The binder covers a face of the YbjN domain-containing protein from Gleimia hominis, where β-strands expose hydrophobic side chains and charged residues lie around the rim. Every structure and binding outcome here is predicted by a model, and none is measured.

Target sequence: MSVKEVTKPRVNKVLKELNVDPIAAEDGSLVAQYVDALISVSVEEHSVIVSTVWRGLFRERADVDKLLPFVNSLNEMFATGRVVATEDKEKSMIVIQSLPIATGLTDSQLKASLQAMLVTSSQLCDEAAARFPHLITWKKD

Starting minibinder: SAEEVKRWVLAQSLAGDPLFDLPVMLAFIRRLYEAGILSREEFEEAERRFRRNHRRRRRRVRNLLRRARRIFGGDR

The binder's third helix lies across target L38, V53 and I94, while the end of its first helix and the following loop meet target H46, S47 and R82. Each variant changes the binder and is compared with the baseline, the best design so far.

Q: What do A11→E in the first helix and F20→K in the following loop do?

A: Predicted binding is unchanged. E11 only grazes target H46, and K20 loses the phenylalanine's faint touch on target R82. Neither position contributed much, so the baseline stays.

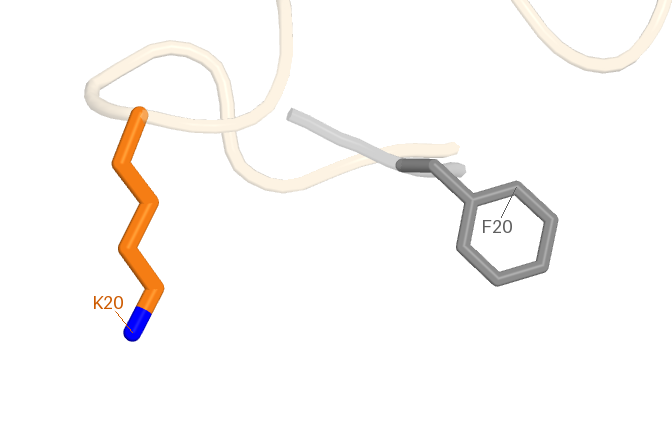
F20→K, with the old binder overlaid on the new pose and no target residue near enough to draw; close-ups show old side chains gray, new ones orange and target residues blue. Each close-up shows one of several predicted models, with close polar atoms joined by dashes; the text goes by what most predictions agree on, which may be fewer bonds.

Q: What about L14→V in the first helix with D21→E in the loop?

A: The pair is predicted to be tolerated, and is not kept. V14 still rests against target H46 and adds a backbone hydrogen bond to target S47. E21, as acidic as aspartate, preserves the salt bridge to target R82.

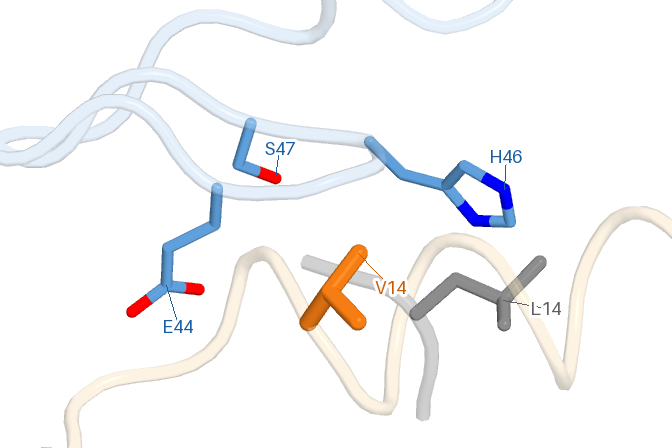
L14→V beside target E44, H46 and S47.

Q: How does the binder respond to P18→E in the loop and R60→L in the third helix?

A: It is about as likely to bind, by the model, so the baseline stays. The pose shifts, E18 makes only glancing contacts, and position 60 trades target E44 and I49 for D27. Binder R56 takes up a salt bridge to target E44, perhaps compensating.

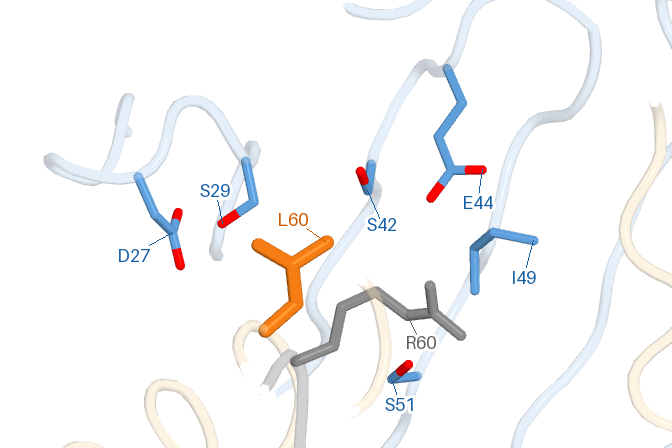
R60→L among target D27, S42, E44 and I49.

Q: Suppose we make L14→I and L19→V?

A: The predicted effect is neutral, and neither is kept. I14 only brushes target H46 and S47. Position 19 loses its backbone hydrogen bond to target R82, which gains a salt bridge from binder D17.

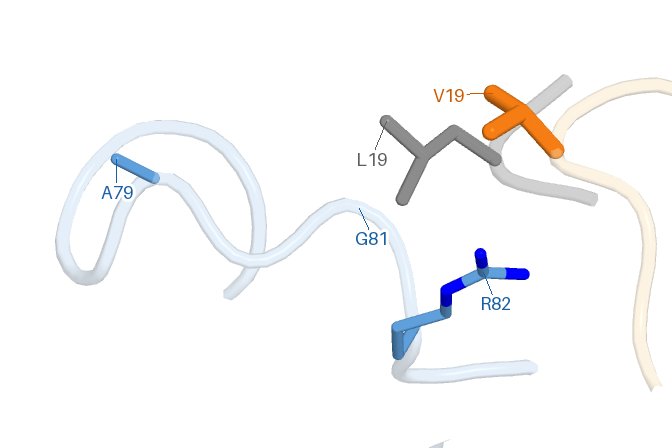
L19→V near target A79, G81 and R82.

Q: And L19→V with R67→Q in the third helix?

A: Again, predicted binding is unchanged and the baseline stays. This time V19 retains the backbone bond to target R82. Q67 gives up arginine's salt bridge to target E26 and sits loosely against V31 and L38, suggesting that this charge pair is dispensable.

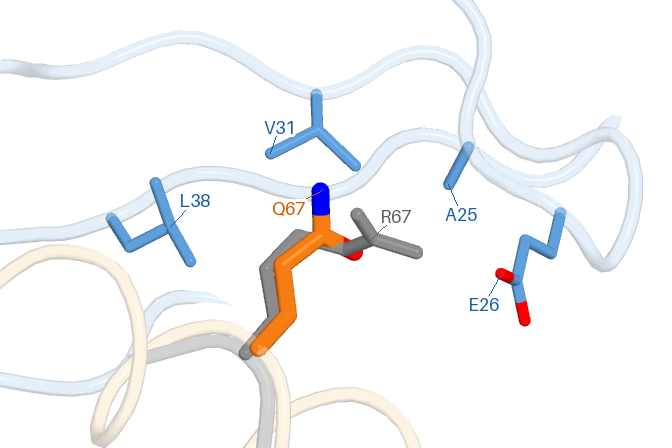
R67→Q with target A25, E26, V31 and L38.

Q: What follows from A15→I, F20→Y, L64→F and R69→K together?

A: This variant is less likely to bind, by the model, and is dropped. Its placement is too uncertain to read new contacts. Binder L64 had nestled among target L38, S40, S51 and V53, and R69 had bonded to target D88, E90 and S92. A bulky ring or shorter lysine might disturb those sites, but no change can be singled out.

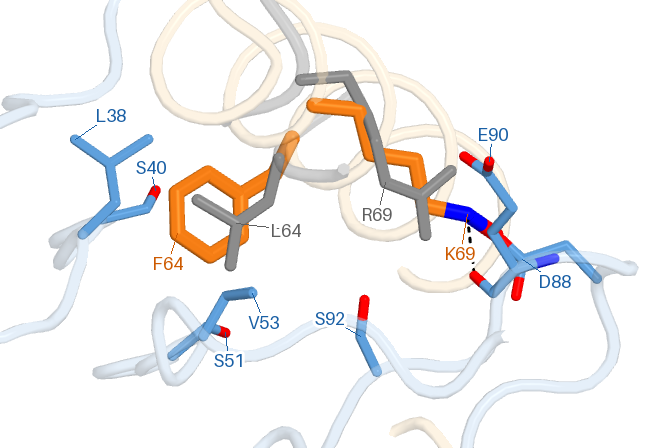
L64→F and R69→K with target L38, V53, D88 and S92.

Q: What comes of L19→A in the loop and F72→W at the end of the third helix?

A: Predicted binding is improved, and this becomes the baseline. A19 loses the backbone bond to target R82. Phenylalanine at 72 met target Q33, A37, L38 and R55; tryptophan leaves Q33 but also reaches D36, V53 and W54. The broader ring plausibly covers this patch better, though the changes are not separated.

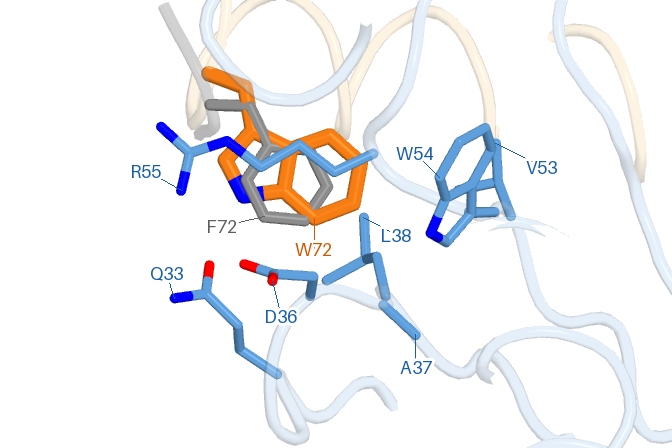
F72→W among target D36, A37, L38, V53, W54 and R55.

Q: What happens with D17→N in the loop and R57→K in the third helix?

A: Both together are predicted to be tolerated, and the baseline stays. N17 leaves target I96 to skim A79, T80, G81 and S98. K57 leans against target I96, ending arginine's close approach to the like charge of target R82, without evident net benefit.

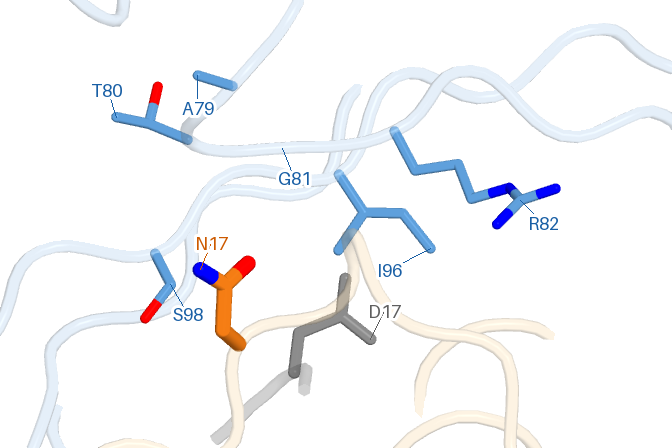
D17→N near target A79, T80, G81, I96 and S98.

Q: Now take R67→Y with W72→F. What results?

A: The variant is expected to be a weaker binder and is discarded. Y67 exchanges target V31 for A25 while retaining L38. F72 returns to its earlier contacts, giving up target D36, V53 and W54. That fits a preference for tryptophan, although tyrosine may share the cost.

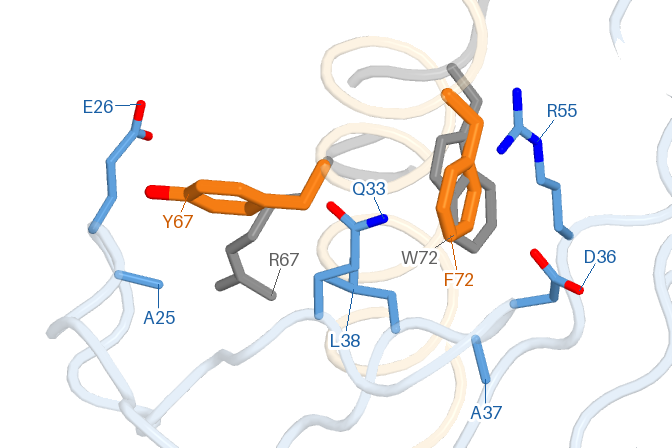
W72→F and R67→Y with target A25, Q33, D36, L38 and R55.

Q: How do V61→M and L64→M fare in the middle of the third helix?

A: The predicted effect is negative, so neither is kept. M61 touches target I94 as valine did. M64 retains target S51 and V53 but swaps hydrophobic L38 for polar S40. Branched leucine may fit here better than flexible methionine or the phenylalanine tried earlier, though neither substitution appears alone.

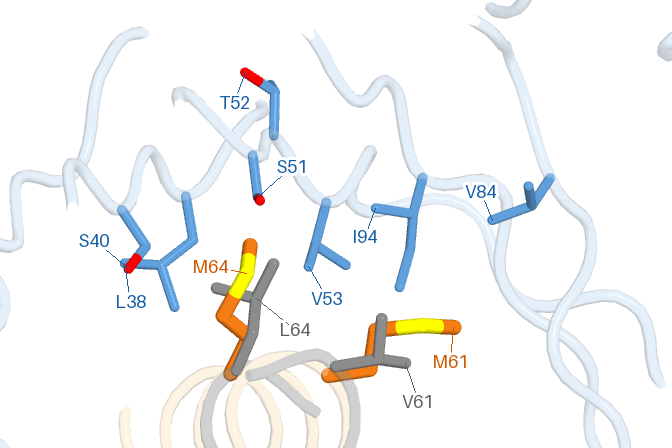
L64→M and V61→M with target L38, S40, S51, V53 and I94.

Q: What about L14→Y, D17→T, P18→G and F43→Y?

A: Predicted binding is unchanged, as is the baseline. Y14 still meets target H46, and T17 adds target S98 to its contact with I96. G18 and Y43 have no lasting contact. This edge of the interface appears to accept varied side chains.

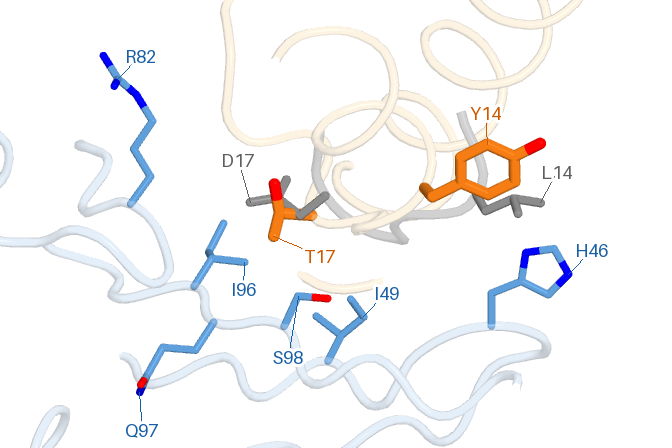
D17→T and L14→Y near target H46, I96 and S98.

Q: What is the effect of D21→P in the loop with N53→L, R57→H and R67→L in the third helix?

A: The set is predicted to be advantageous and becomes the baseline. P21 loses its salt bridge to target R82, but binder D17 forms one. H57 hydrogen-bonds to target R82, replacing a likely repulsion between arginines. L67 keeps target V31 and L38, offering them an uncharged, hydrophobic partner, while L53 stays clear of the target. The credit belongs to the group.

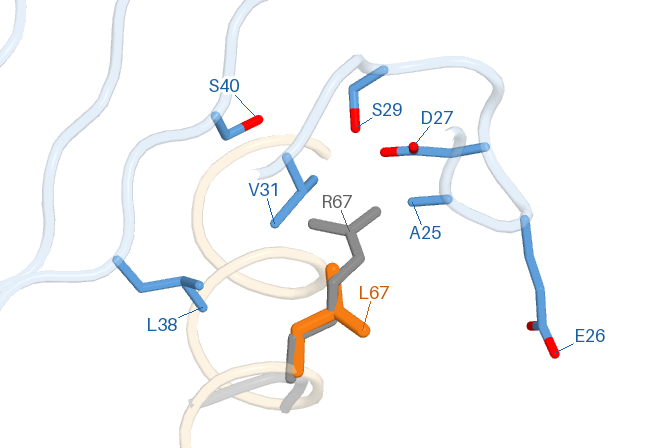
R67→L beside target E26, V31 and L38.

Q: Where do A15→E, P18→V, R60→V and G73→A lead?

A: Predicted binding is sharply reduced, and the baseline stays. E15 moves from target S47 to P100, V18 contacts target R82 and I96, and A73 loses a faint touch on target K139. V60 keeps target I49 but cannot pair with E44. Binder L14 also leaves target H46, and D17 loses its bridge to target R82. Since R60→L was tolerated, disturbance around the loop may matter more than losing that arginine.

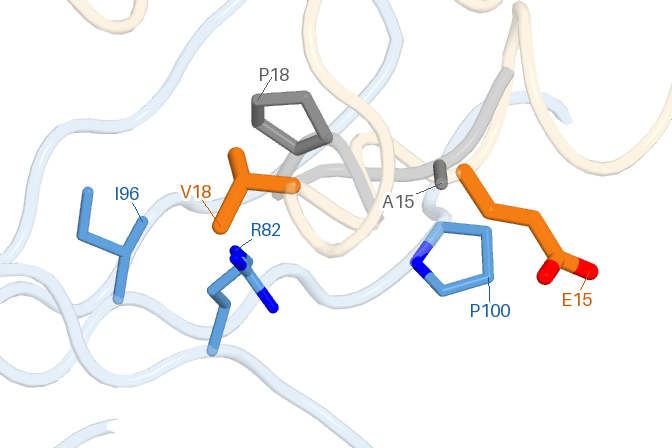
A15→E and P18→V with target R82, I96 and P100, the old binder overlaid on the new pose.

Q: What do R49→E in the third helix and G74→L in the tail bring?

A: The variant is much less likely to bind, by the model, and is dropped. Position 49 touches the target in neither form, while L74 newly reaches target L57 and W138. Elsewhere, binder D17 loses target R82 and binder N63 loses target D27. Glycine may permit a backbone turn that leucine resists, but the contacts leave the cause unclear.

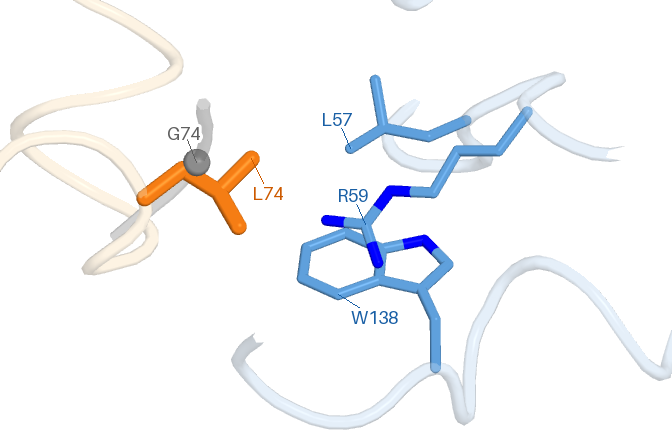
G74→L near target L57, R59 and W138.

Q: Consider A15→S, H57→F, R60→Y and A68→R. What happens?

A: The predicted effect is neutral, so the baseline stays. S15 makes a backbone bond to target S47, and F57 trades target R82 for I49 and I96. Y60 gives up target E44 but hydrogen-bonds to S40 and S51. R68 reaches target V53, L57 and the backbone of R55. These gains may be offset as binder N63 leaves target D27 and binder L64 leaves target S51.

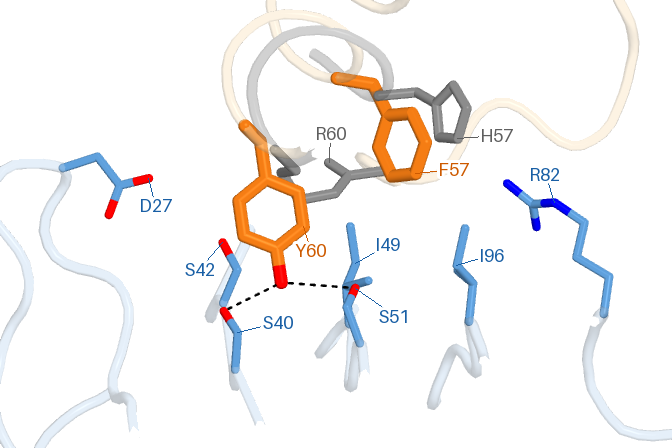
R60→Y and H57→F with target S40, I49, S51, R82 and I96.

Q: And L14→F in the first helix with N63→Q in the third?

A: The pair is predicted to be severely damaging and is not kept. F14 still contacts target H46, while the longer Q63 touches target D27 without asparagine's hydrogen bond. Yet tyrosine at 14 was tolerated, and the previous variant lost that bond without net cost, so the contacts do not explain so large a drop.

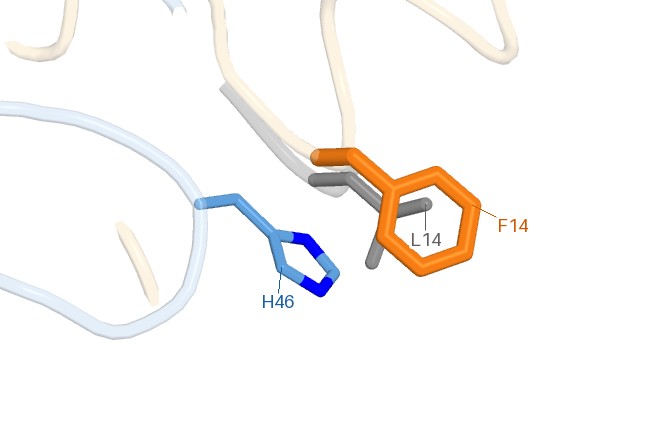
L14→F beside target H46.

Q: What do G16→S in the loop and L67→F in the third helix produce?

A: This is expected to be a far weaker binder, and the baseline stays. Where glycine only skimmed the surface, S16 hydrogen-bonds to target E44 and presses against I49, while binder R56 loses its salt bridge to E44. F67 adds target I23 and A25 to V31 and L38. Serine may crowd the loop, or position 67 may suit rings poorly, as the tyrosine variant also suggests.

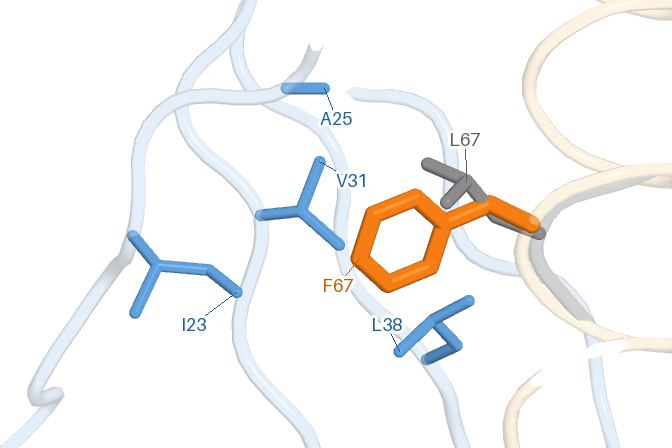
L67→F among target I23, A25, V31 and L38.

Q: What about P18→G in the loop with R31→Q in the second helix?

A: The variant is more likely to bind, by the model, and becomes the baseline. G18 loses proline's light touch on target R82, and position 31 remains away from the target. Binder F20 now rests against target R82, and binder V61 against target I94. A more flexible loop might settle better, but P18→G appeared earlier in a neutral variant, so its contribution is uncertain.

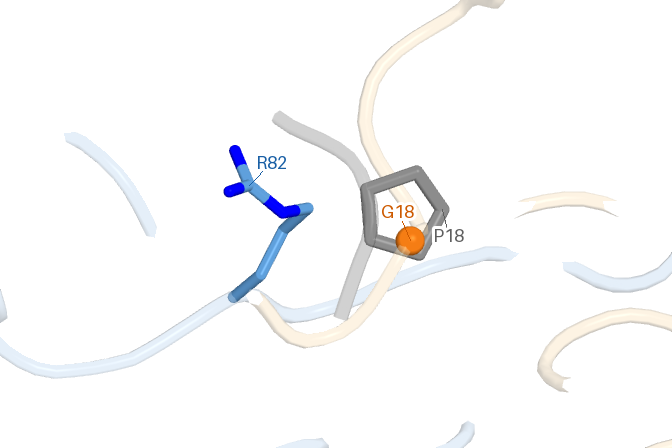
P18→G near target R82.

This variant is the best overall, carrying P18→G, L19→A, D21→P, R31→Q, N53→L, R57→H, R67→L and F72→W. It is expected to be a far stronger binder than the start, and its interface is modelled with confidence.

Final sequence: SAEEVKRWVLAQSLAGDGAFPLPVMLAFIRQLYEAGILSREEFEEAERRFRRLHRRHRRRVRNLLRLARRIWGGDR

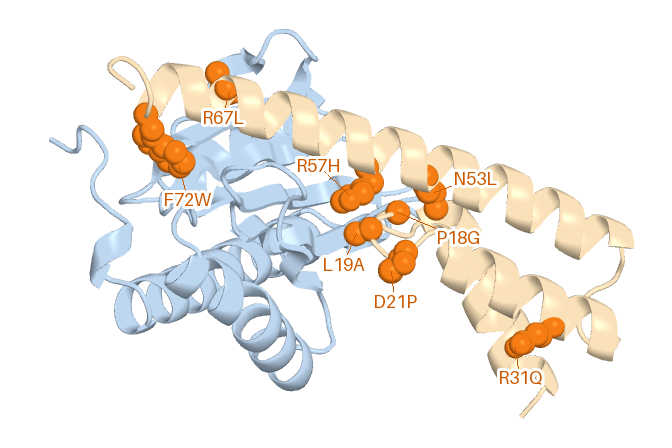
The final complex, with the target pale blue, the binder pale orange and side chains that differ from the start as orange spheres.

So what does this target want? The predictions favor a hydrophobic helix face, with binder V61, L64, L65, L67 and I71 covering target V31, L38, V53 and I94, and a broad tryptophan at 72 against target A37, V53, W54 and R55. Around that core, the favored design pairs acidic D17 with target R82, basic R56 and R60 with target E44, and N63 with target D27, though some of these links can be traded away. A small residue at binder position 15 sits near target S98, with L14 against target H46.

The predictions lean against rings at binder positions 64 and 67, methionines at 61 and 64, larger residues at 15, and replacing the glycines at 16, 73 and 74. Each warning comes from combined changes, so each is tentative, and extra contacts alone do not reliably improve predicted binding.